# A nanobody against a DUF1330 domain protein

The starting design was a nanobody set against one face of a DUF1330 domain-containing protein from Chloroflexota, with all three of its CDR loops in contact.

Target sequence: MEIFSLLFRHELDYTMSKYHYPKGDKGLSTYMIGEVNVNEPEKYKNYITEVPKISAKFGAKYLVRGGDITIHEGSWKPRRVVVIEFPNRKAAMDFYNGSEYAPWKKIRGKYTDSKIIFVDGV

Starting nanobody: QVQLVESGGGLVQAGGSLRLSCAASGIIIRLYSMAWYRQDPGKQRALVARIYNDGSTNYDDSVKGRFTISRDNAKNTVHLQMNSLKPEDTAVYYCNAVRQRTLDEYWGQGTQVTVSS

Folding the sequences together gives this model.
Amino acid sequence: MEIFSLLFRHELDYTMSKYHYPKGDKGLSTYMIGEVNVNEPEKYKNYITEVPKISAKFGAKYLVRGGDITIHEGSWKPRRVVVIEFPNRKAAMDFYNGSEYAPWKKIRGKYTDSKIIFVDGV
Amino acid sequence: QVQLVESGGGLVQAGGSLRLSCAASGIIIRLYSMAWYRQDPGKQRALVARIYNDGSTNYDDSVKGRFTISRDNAKNTVHLQMNSLKPEDTAVYYCNAVRQRTLDEYWGQGTQVTVSS
């Protein structure tokens, strides 16, 4: 076994044990659904670049990330929608309330008008 | 490639009007926040007006009530109607597009607006 291969495996094992988020009961994921209306896009770019790197540590998978929106009916007129799948509610809450996200949560509050919910899937 | 081409600039007397146009190619502006910026010699570009993908707008205080930004998603164009022009409105005006998904920016080459007293 090469030294590089062993060192790489050890670093991977440490990282995996720190951020271990199995699926919840009955395999239910938790979805973070956000309306994120960006008011100052030139000042928000680092958020959309960096936050996915943080959320990935908690098992996050982006399903919708500012894709095209068709307003089909009703009075809801979002500019940007984000949907993030987490393996369970603990993973979602550890990300959202965690110290790694906290400074970015402030940046989102400053440069966007946003509404965020967490919803269990099927 | 993405191109933003401004037109409608020129020389106008104070109190007059101009209509700037920005024709976009290589993008579908419906997916973008569009804006007009101005640049004075030796200064950084400053926001004049922005129109978001949902149609809402934001204006610099100095132009509120005089300038109107609009978008025509079908024609892939953005306009700035500039009324009651003043000598201090003299600047190079730039079209700006920011992609909603990535927030990547694109800029036009600019069009000169000169308002004589």
């Amino acid at each position: 076994m090469e030294i590089f291969s062993l060192l790489f495996r050890h670093e991977l094992d440490y990282t995996m044990s720190k951020y271990h988020y199995p699926k919840g009961d009955k395999g239910l994921s938790t979805y973070m659904i956000g309306e994120v209306n960006v008011n100052e896009p030139e000042k928000y770019k680092n958020y959309i670049t960096e936050v996915p790197k943080i959320s990935a540590k908690f098992g996050a998978k982006y399903l919708v990330r500012g894709g095209d929106i068709t307003i089909h009916e009703g009075s809801w007129k979002p500019r940007r929608v984000v949907v993030i799948e987490f393996p369970n509610r603990k993973a979602a809450m550890d990300f959202y309330n965690g110290s790694e996200y906290a400074p970015w949560k402030k940046i989102r509050g400053k440069y966007t008008d946003s509404k965020i919910i967490f919803v269990d899937g099927v | 490639q993405v191109q933003l081409v401004e037109s409608g600039g020129g020389l106008v007397q104070a109190g007059g009007s101009l209509r700037l146009s920005c024709a976009a190619s290589g993008i579908i502006i419906r997916l973008y926040s569009m804006a007009w910026y101005r640049q004075d010699p030796g200064k950084q570009r400053a926001l004049v007006a922005r129109i978001y993908n949902d149609g809402s707008t934001n204006y610099d205080d100095s132009v509120k009530g005089r300038f109107t930004i609009s978008r025509d998603n079908a024609k892939n164009t953005v306009h700035l109607q500039m009324n009651s022009l003043k000598p201090e409105d003299t600047a190079v005006y730039y079209c700006n597009a920011v992609r909603q998904r990535t927030l990547d920016e694109y800029w036009g080459q600019g069009t000169q607006v000169t308002v004589s007293s």

Every structure and outcome here is a computed prediction, plausible but untested. Residues are numbered sequentially along each chain, without an antibody numbering scheme.

The nanobody's CDR1 met the target's Asp68 through Arg30 and Leu31. Its CDR2 gathered Tyr52, Asn53, Asp54 and Ser56 around the target's Arg79, while its Arg50 formed a salt bridge with Glu42. CDR3 hydrogen-bonded to the target's Gly66 and Arg80 and laid Leu103 against a helix bearing Pro41, Tyr44, Lys45 and Ile48.

I'll call the best design at any moment the template and compare each mutant with it. Mutations always refer to the nanobody.

## The rim around the target's Pro41 and Asp68

We began with Leu31Phe/Tyr52Phe/Val98Ile, and the predicted interaction with the target benefited. In CDR1, Phe31 rested on the target's Asp68 as leucine had. In CDR2, Phe52 gave up tyrosine's hydrogen bond to the backbone of the target's Asn39, but still lay against Asn39 and Arg79 and now reached Pro41. In CDR3, Ile98 extended valine's contact with Pro41 to Glu42, and the unchanged Arg99 found a salt bridge with Asp68. Fuller nonpolar packing may have helped, though no one mutation can take the credit. This became the template.

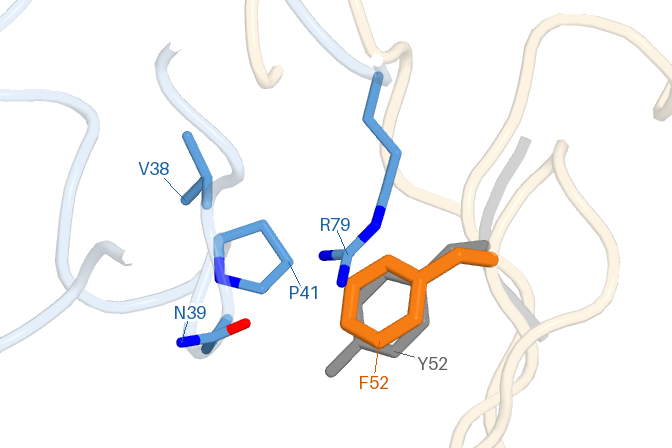
Tyr52Phe beside the target's Val38, Asn39, Pro41 and Arg79, with the old side chain gray, the new one orange and target residues blue. These views use one predicted model apiece and draw its polar contacts as dashes; the text counts only contacts that most of the models share.

With Asn58Lys/Arg99Thr/Thr102Asp, the modelled grip on the target was tighter than before. Lys58 in CDR2 hydrogen-bonded to the backbone of the target's Asn39, where asparagine had made no lasting contact. Thr99 surrendered the bridge to Asp68, but Asp102, replacing a threonine that only grazed the helix, paired with the target's Arg65. The new polar contacts perhaps outweighed the loss, and all three mutations were carried forward.

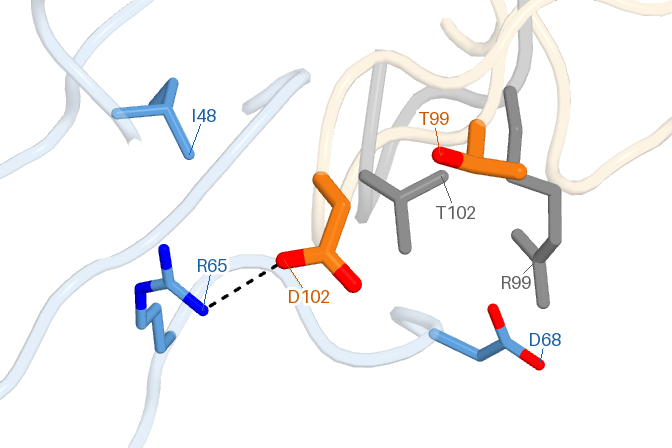
Thr102Asp and Arg99Thr with the target's Ile48, Arg65 and Asp68.

My read on Ser33Thr/Phe52Thr/Asp102Thr was a large probable loss in affinity. Neither Thr33 in CDR1 nor Thr52 held steadily to the target, and Thr102 could not keep the bridge to Arg65. The nanobody shifted, taking its Arg50 away from the target's Glu42 and toward the like-charged Arg79. Removing a ring and a charge together may have unseated it, and we kept the template.

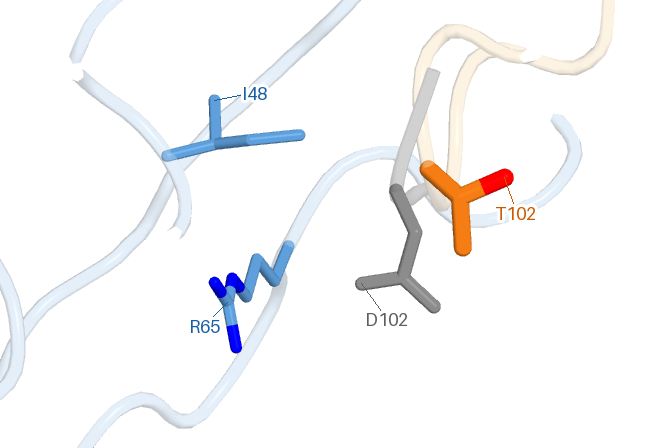
Asp102Thr with the target's Ile48 and Arg65.

The model suggested that Ser56Met/Ile98Val/Leu103Phe left affinity about where it was. Met56 lost serine's hydrogen bond to the target's Arg79, and Val98 only brushed Pro41. The larger Phe103 let go of Lys45 but spread onto Val38 and Arg80. Gains and losses may have cancelled, and the template stood.

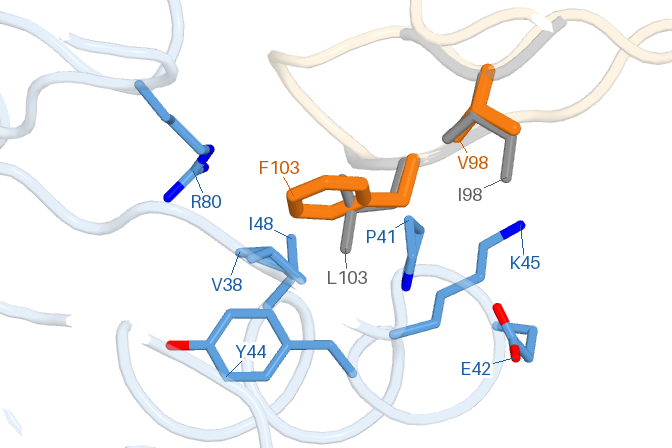
Leu103Phe and Ile98Val among the target's Val38, Pro41, Glu42, Tyr44, Lys45, Ile48 and Arg80.

The Phe31Asn/Ser33Phe mutant was predicted to bind about as strongly as the template. Asn31 exchanged packing on the target's Asp68 for a hydrogen bond, while Phe33 covered Val38 and Pro41, which serine had scarcely reached. Against that, the nanobody's Lys58 lost its hydrogen bond and its Arg101 came near the target's positive Arg65. Neither mutation was kept.

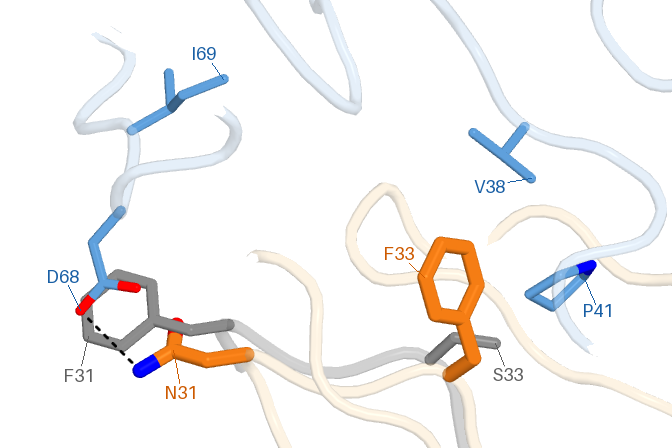
Phe31Asn and Ser33Phe with the target's Val38, Pro41, Asp68 and Ile69.

## The target's Arg79, Arg80 and neighboring helix

The computed interaction suffered badly with Phe52Arg/Ile98Val/Arg101Ala. No reliable pose emerged, so I can only reason from the template. There, Phe52 lay on the target's Asn39 and Arg79, Ile98 on Pro41, and the backbone of Arg101 in CDR3 bonded to Gly66 and Arg80. An arginine at 52 would have brought positive charge up against Arg79.

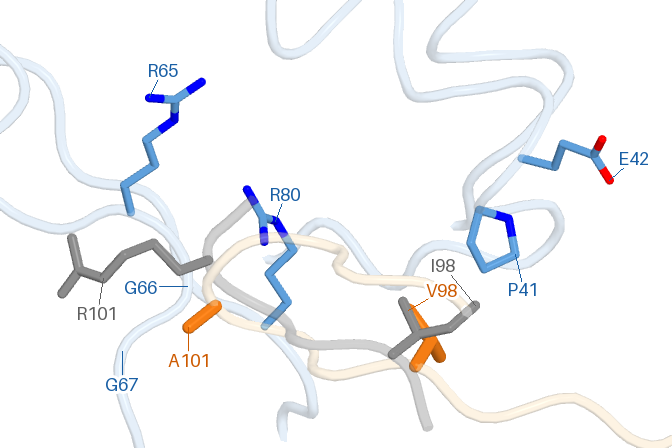
Arg101Ala and Ile98Val with the target's Pro41, Glu42, Arg65, Gly66, Gly67 and Arg80.

For Phe52Arg/Arg101Ala, the predicted grip was also far looser than the template's. Even with Ile98 retained, the nanobody found no convincing placement, so this pair was damaging enough by itself. Repulsion at 52 and a changed CDR3 shape were both possible causes. The template stayed.

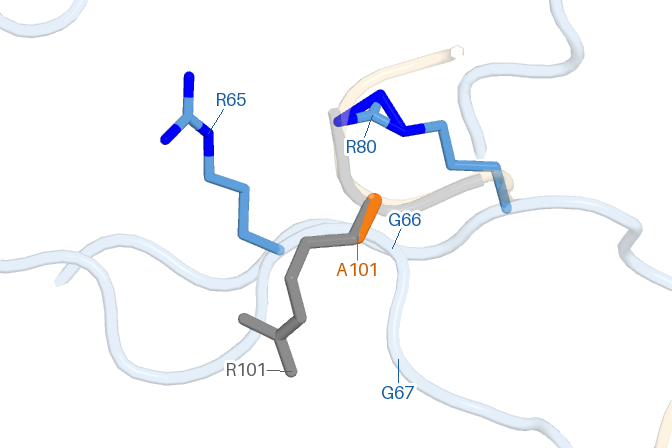
Arg101Ala with the target's Arg65, Gly66, Gly67 and Arg80.

I read Ser33Leu/Asp104Gly as a probable gain in affinity. Leu33 settled onto the target's Pro41, a natural partner for an aliphatic side chain. Gly104 gave up the salt bridge to Lys45, and the nanobody's Asp102 and Lys58 lost their polar contacts too. Its Gln100, however, now packed against Gly66 and Arg80 and bonded to the backbone of Arg79. Glycine may have let CDR3 reseat while leucine filled a gap. This became the template.

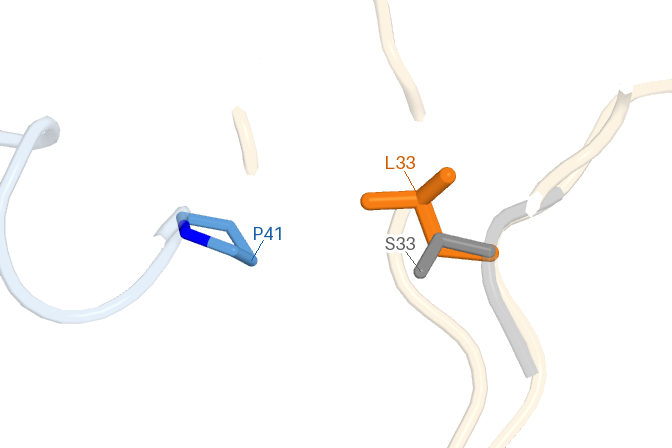
Ser33Leu beside the target's Pro41.

According to the model, Ile98Leu/Asp102Gln left affinity far lower than before. Leu98 still sat on the target's Pro41, and Gln102, like the aspartate it replaced, made only glancing contact. The nanobody's Lys58 even gained a salt bridge with Glu40. The contacts did not explain this drop, and both mutations were discarded.

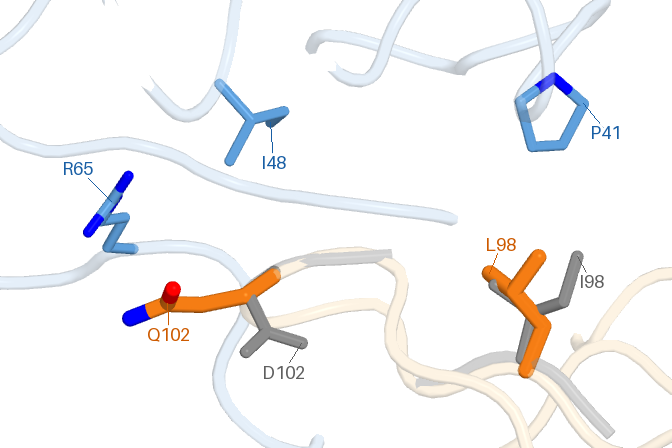
Ile98Leu and Asp102Gln with the target's Pro41, Ile48 and Arg65.

The Asn53Thr/Arg101Trp mutant probably bound much less strongly. Asn53 had packed against the target's Arg79 and hydrogen-bonded to its backbone, whereas the shorter threonine hardly reached it. Trp101 kept the backbone bond to Arg80 and leaned on Arg65, which apparently did not compensate. We stayed with the template.

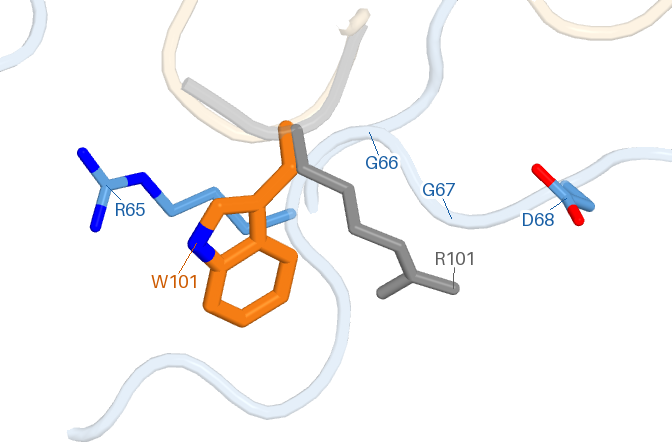
Arg101Trp with the target's Arg65, Gly66, Gly67 and Asp68.

Under Phe52Leu/Arg101Tyr, the predicted interaction suffered severely. There was no trustworthy pose to inspect. Leucine removed the flat ring that had lain against the target's Asn39 and Arg79, and tyrosine put a ring where the nanobody's backbone bonded to Arg80. Either might have been responsible, and neither was kept.

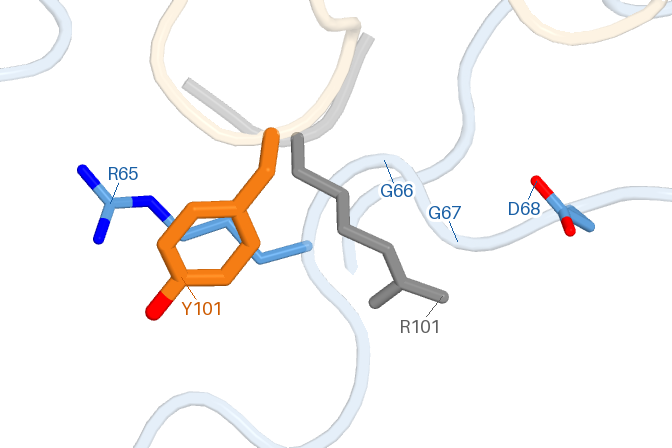
Arg101Tyr with the target's Arg65, Gly66, Gly67 and Asp68.

The Leu33Val/Leu103Ile mutant's computed grip was much looser than before. Val33 only skimmed the target's Pro41. Ile103 left Pro41 and Tyr44 and sat farther along the helix, on Lys45, Ile48 and Thr49. The nanobody's Arg30 regained its bridge to Asp68, but its Asn53, Ser56 and Gln100 each lost a contact. Both mutations stayed hydrophobic, so reach and shape seemed to matter. The template was unchanged.

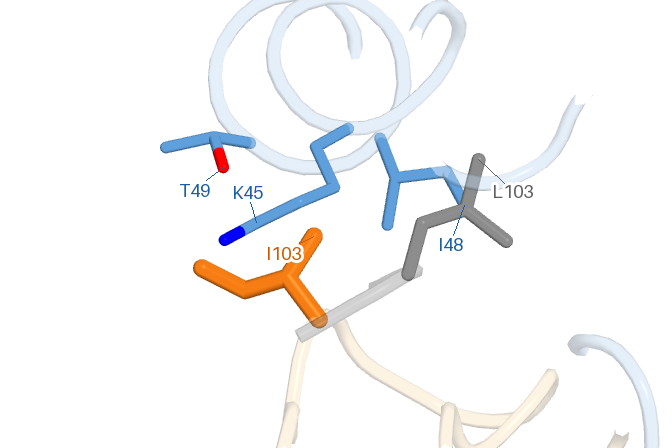
Leu103Ile with the target's Lys45, Ile48 and Thr49, the old binder laid onto the new pose.

My reading of Phe52Ala/Ser56Thr was a probable loss in affinity. Ala52 left the target's Asn39 and barely reached Arg79. Thr56, despite its hydroxyl, did not keep serine's hydrogen bond to Arg79, and the nanobody's Gln100 lost its bond to that residue's backbone. Loosening the cluster around this arginine was a likely cause, and the mutant was set aside.

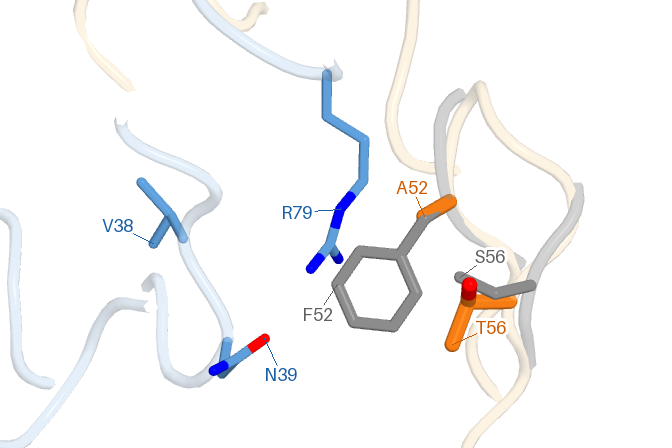
Phe52Ala and Ser56Thr with the target's Val38, Asn39 and Arg79.

## The CDR1 edge and the loops beside it

The model put affinity for Arg30Lys/Leu33Ile higher than before. Arg30 had by now only grazed the target's Ile69, and Lys30 made no stable contact. Ile33 packed on Pro41 as leucine had, while the nanobody's Gln100 lost its bond to the Arg79 backbone. Isoleucine may have fitted more snugly, but the contacts offered no clear reason for the gain. This became the template.

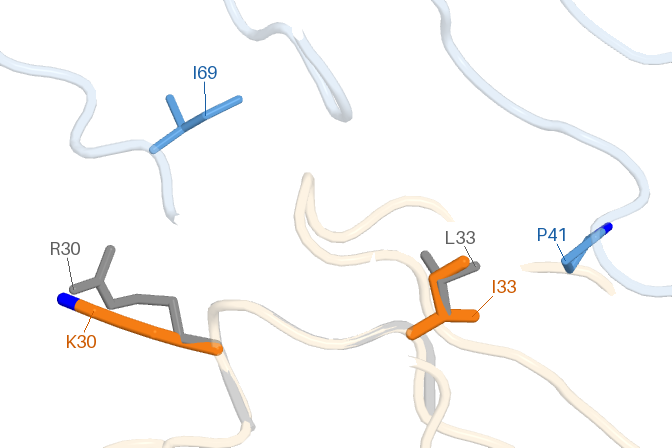
Leu33Ile and Arg30Lys with the target's Pro41 and Ile69.

Asp54Ser/Lys58Phe/Ile98Leu was expected to bind far less strongly. No dependable pose was found. Serine removed CDR2's salt bridge to the target's Arg79, phenylalanine replaced a lysine near Asn39 and Glu40, and leucine changed the branching against Pro41. The lost charge was a natural suspect, but Leu98 had also featured in an earlier large loss. The template remained.

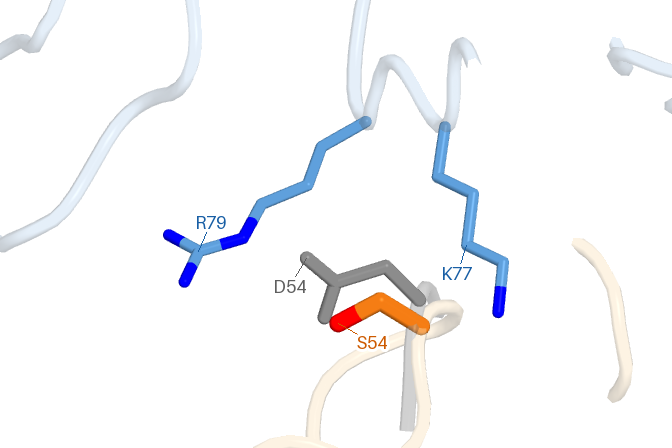
Asp54Ser with the target's Lys77 and Arg79, the mutant laid onto the earlier design's pose.

The modelled interaction suffered heavily with Ile33Thr/Asp54Pro/Arg101Tyr. Again the nanobody could not be placed with confidence. Threonine put a polar group where isoleucine had covered the target's Pro41, proline removed the charge facing Arg79 and may have distorted CDR2, and tyrosine altered the residue bonded to Arg80. None was carried forward.

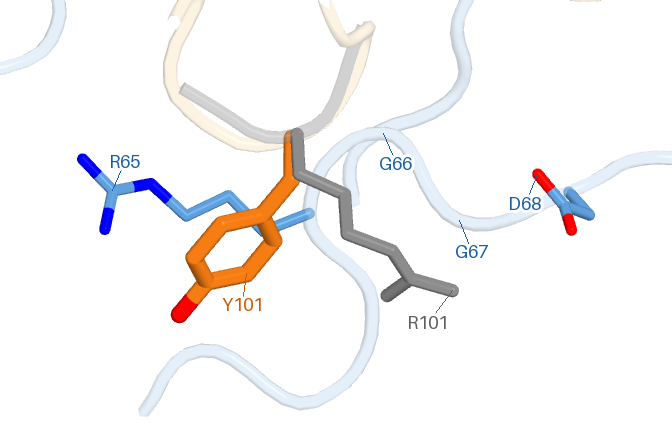
Arg101Tyr with the target's Arg65, Gly66, Gly67 and Asp68.

For Lys30Arg/Phe52Thr/Arg101Ala, the predicted grip was far looser than before. Position 30 stayed clear of the target. Thr52 held Arg79 but lost Asn39, and the nanobody's Ser56 lost its hydrogen bond. Ala101 kept the backbone bond to Arg80 and added one to Arg65, while the nanobody's Arg50 and Lys58 both bridged to Glu40. New polar contacts apparently could not make up for the changes, so we kept the template.

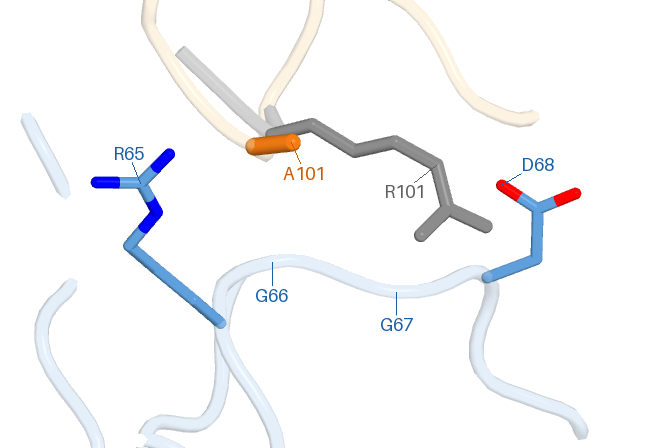
Arg101Ala with the target's Arg65, Gly66, Gly67 and Asp68.

I took Asn53Gln/Arg101Trp to be a probable loss in affinity. Gln53 preserved asparagine's contacts with the target's Arg79, but Trp101 lost the backbone bond to Arg80 and only brushed its surroundings. The nanobody's Ile33 and Ser56 lost their contacts as well. The drop was milder than with threonine at 53, hinting that an amide mattered there, although the templates differed. This mutant was not kept.

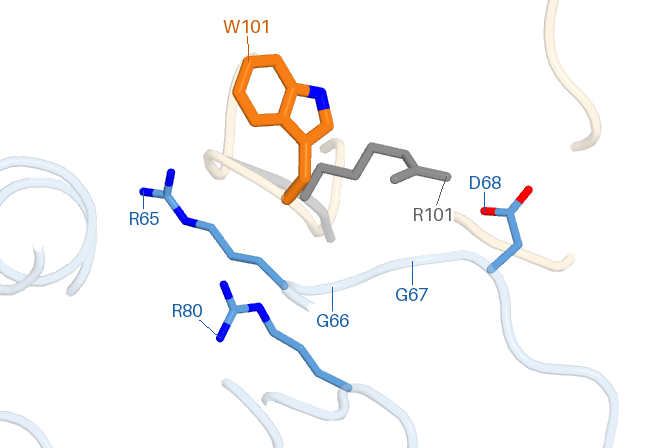
Arg101Trp with the target's Arg65, Gly66, Gly67, Asp68 and Arg80.

The model suggested that Phe31Tyr/Phe52Leu/Leu103Val left affinity far lower than before. It gave no credible pose. Tyrosine added a hydroxyl near the target's Asp68, leucine removed the ring beside Arg79, and valine shortened the side chain spanning the helix. Weakening two separate patches may have been too much, and the template stood.

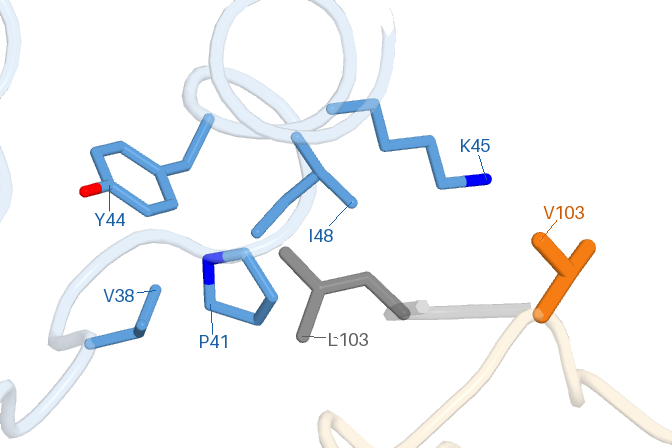
Leu103Val with the target's Val38, Pro41, Tyr44, Lys45 and Ile48, the mutant laid onto the earlier design's pose.

## What this surface wants

The best design overall was the template reached with Arg30Lys/Leu33Ile. It carried Arg30Lys/Leu31Phe/Ser33Ile/Tyr52Phe/Asn58Lys/Val98Ile/Arg99Thr/Thr102Asp/Asp104Gly and was predicted to bind far better than the start, with a confidently modelled interface.

Final nanobody: QVQLVESGGGLVQAGGSLRLSCAASGIIIKFYIMAWYRQDPGKQRALVARIFNDGSTKYDDSVKGRFTISRDNAKNTVHLQMNSLKPEDTAVYYCNAITQRDLGEYWGQGTQVTVSS

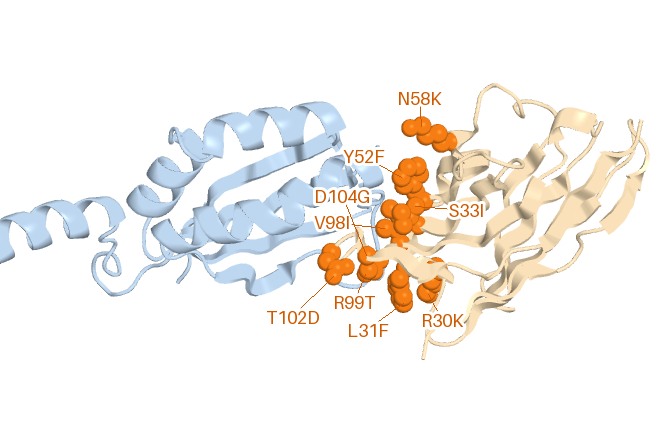
The whole final complex, with the target pale blue, the binder pale orange and the side chains that differ from the start as orange spheres.

The predictions favored nonpolar cover for the target's Pro41 and its helix, supplied by the nanobody's Ile33, Ile98 and Leu103. Phenylalanine at 33 or 103 appeared tolerable. Polar partners bordered this patch: the nanobody's Arg50 and framework Tyr37 met Glu42, and its Glu105 paired with Lys45. Farther out, its Phe31 rested on Asp68.

Around the target's Arg79, the predictions favored a CDR2 with an aromatic ring at 52, an amide at 53, a negative charge at 54 and a small hydroxyl at 56. Beside Gly66 and Arg80, they favored the nanobody's Gln100 and Arg101. Every mutant that replaced Arg101 fared worse, although its steady contact ran through the backbone and other mutations always came with it.

With that same caution about grouped mutations, the predictions argued against losing the ring at 52 or the charge at 54, and against threonine or valine at 33, leucine at 98, and isoleucine or valine at 103. Salt bridges from positions 30, 99, 102 and 104 came and went as the designs improved. What the predictions favored most consistently was a close fit around the target's Pro41 and Arg79.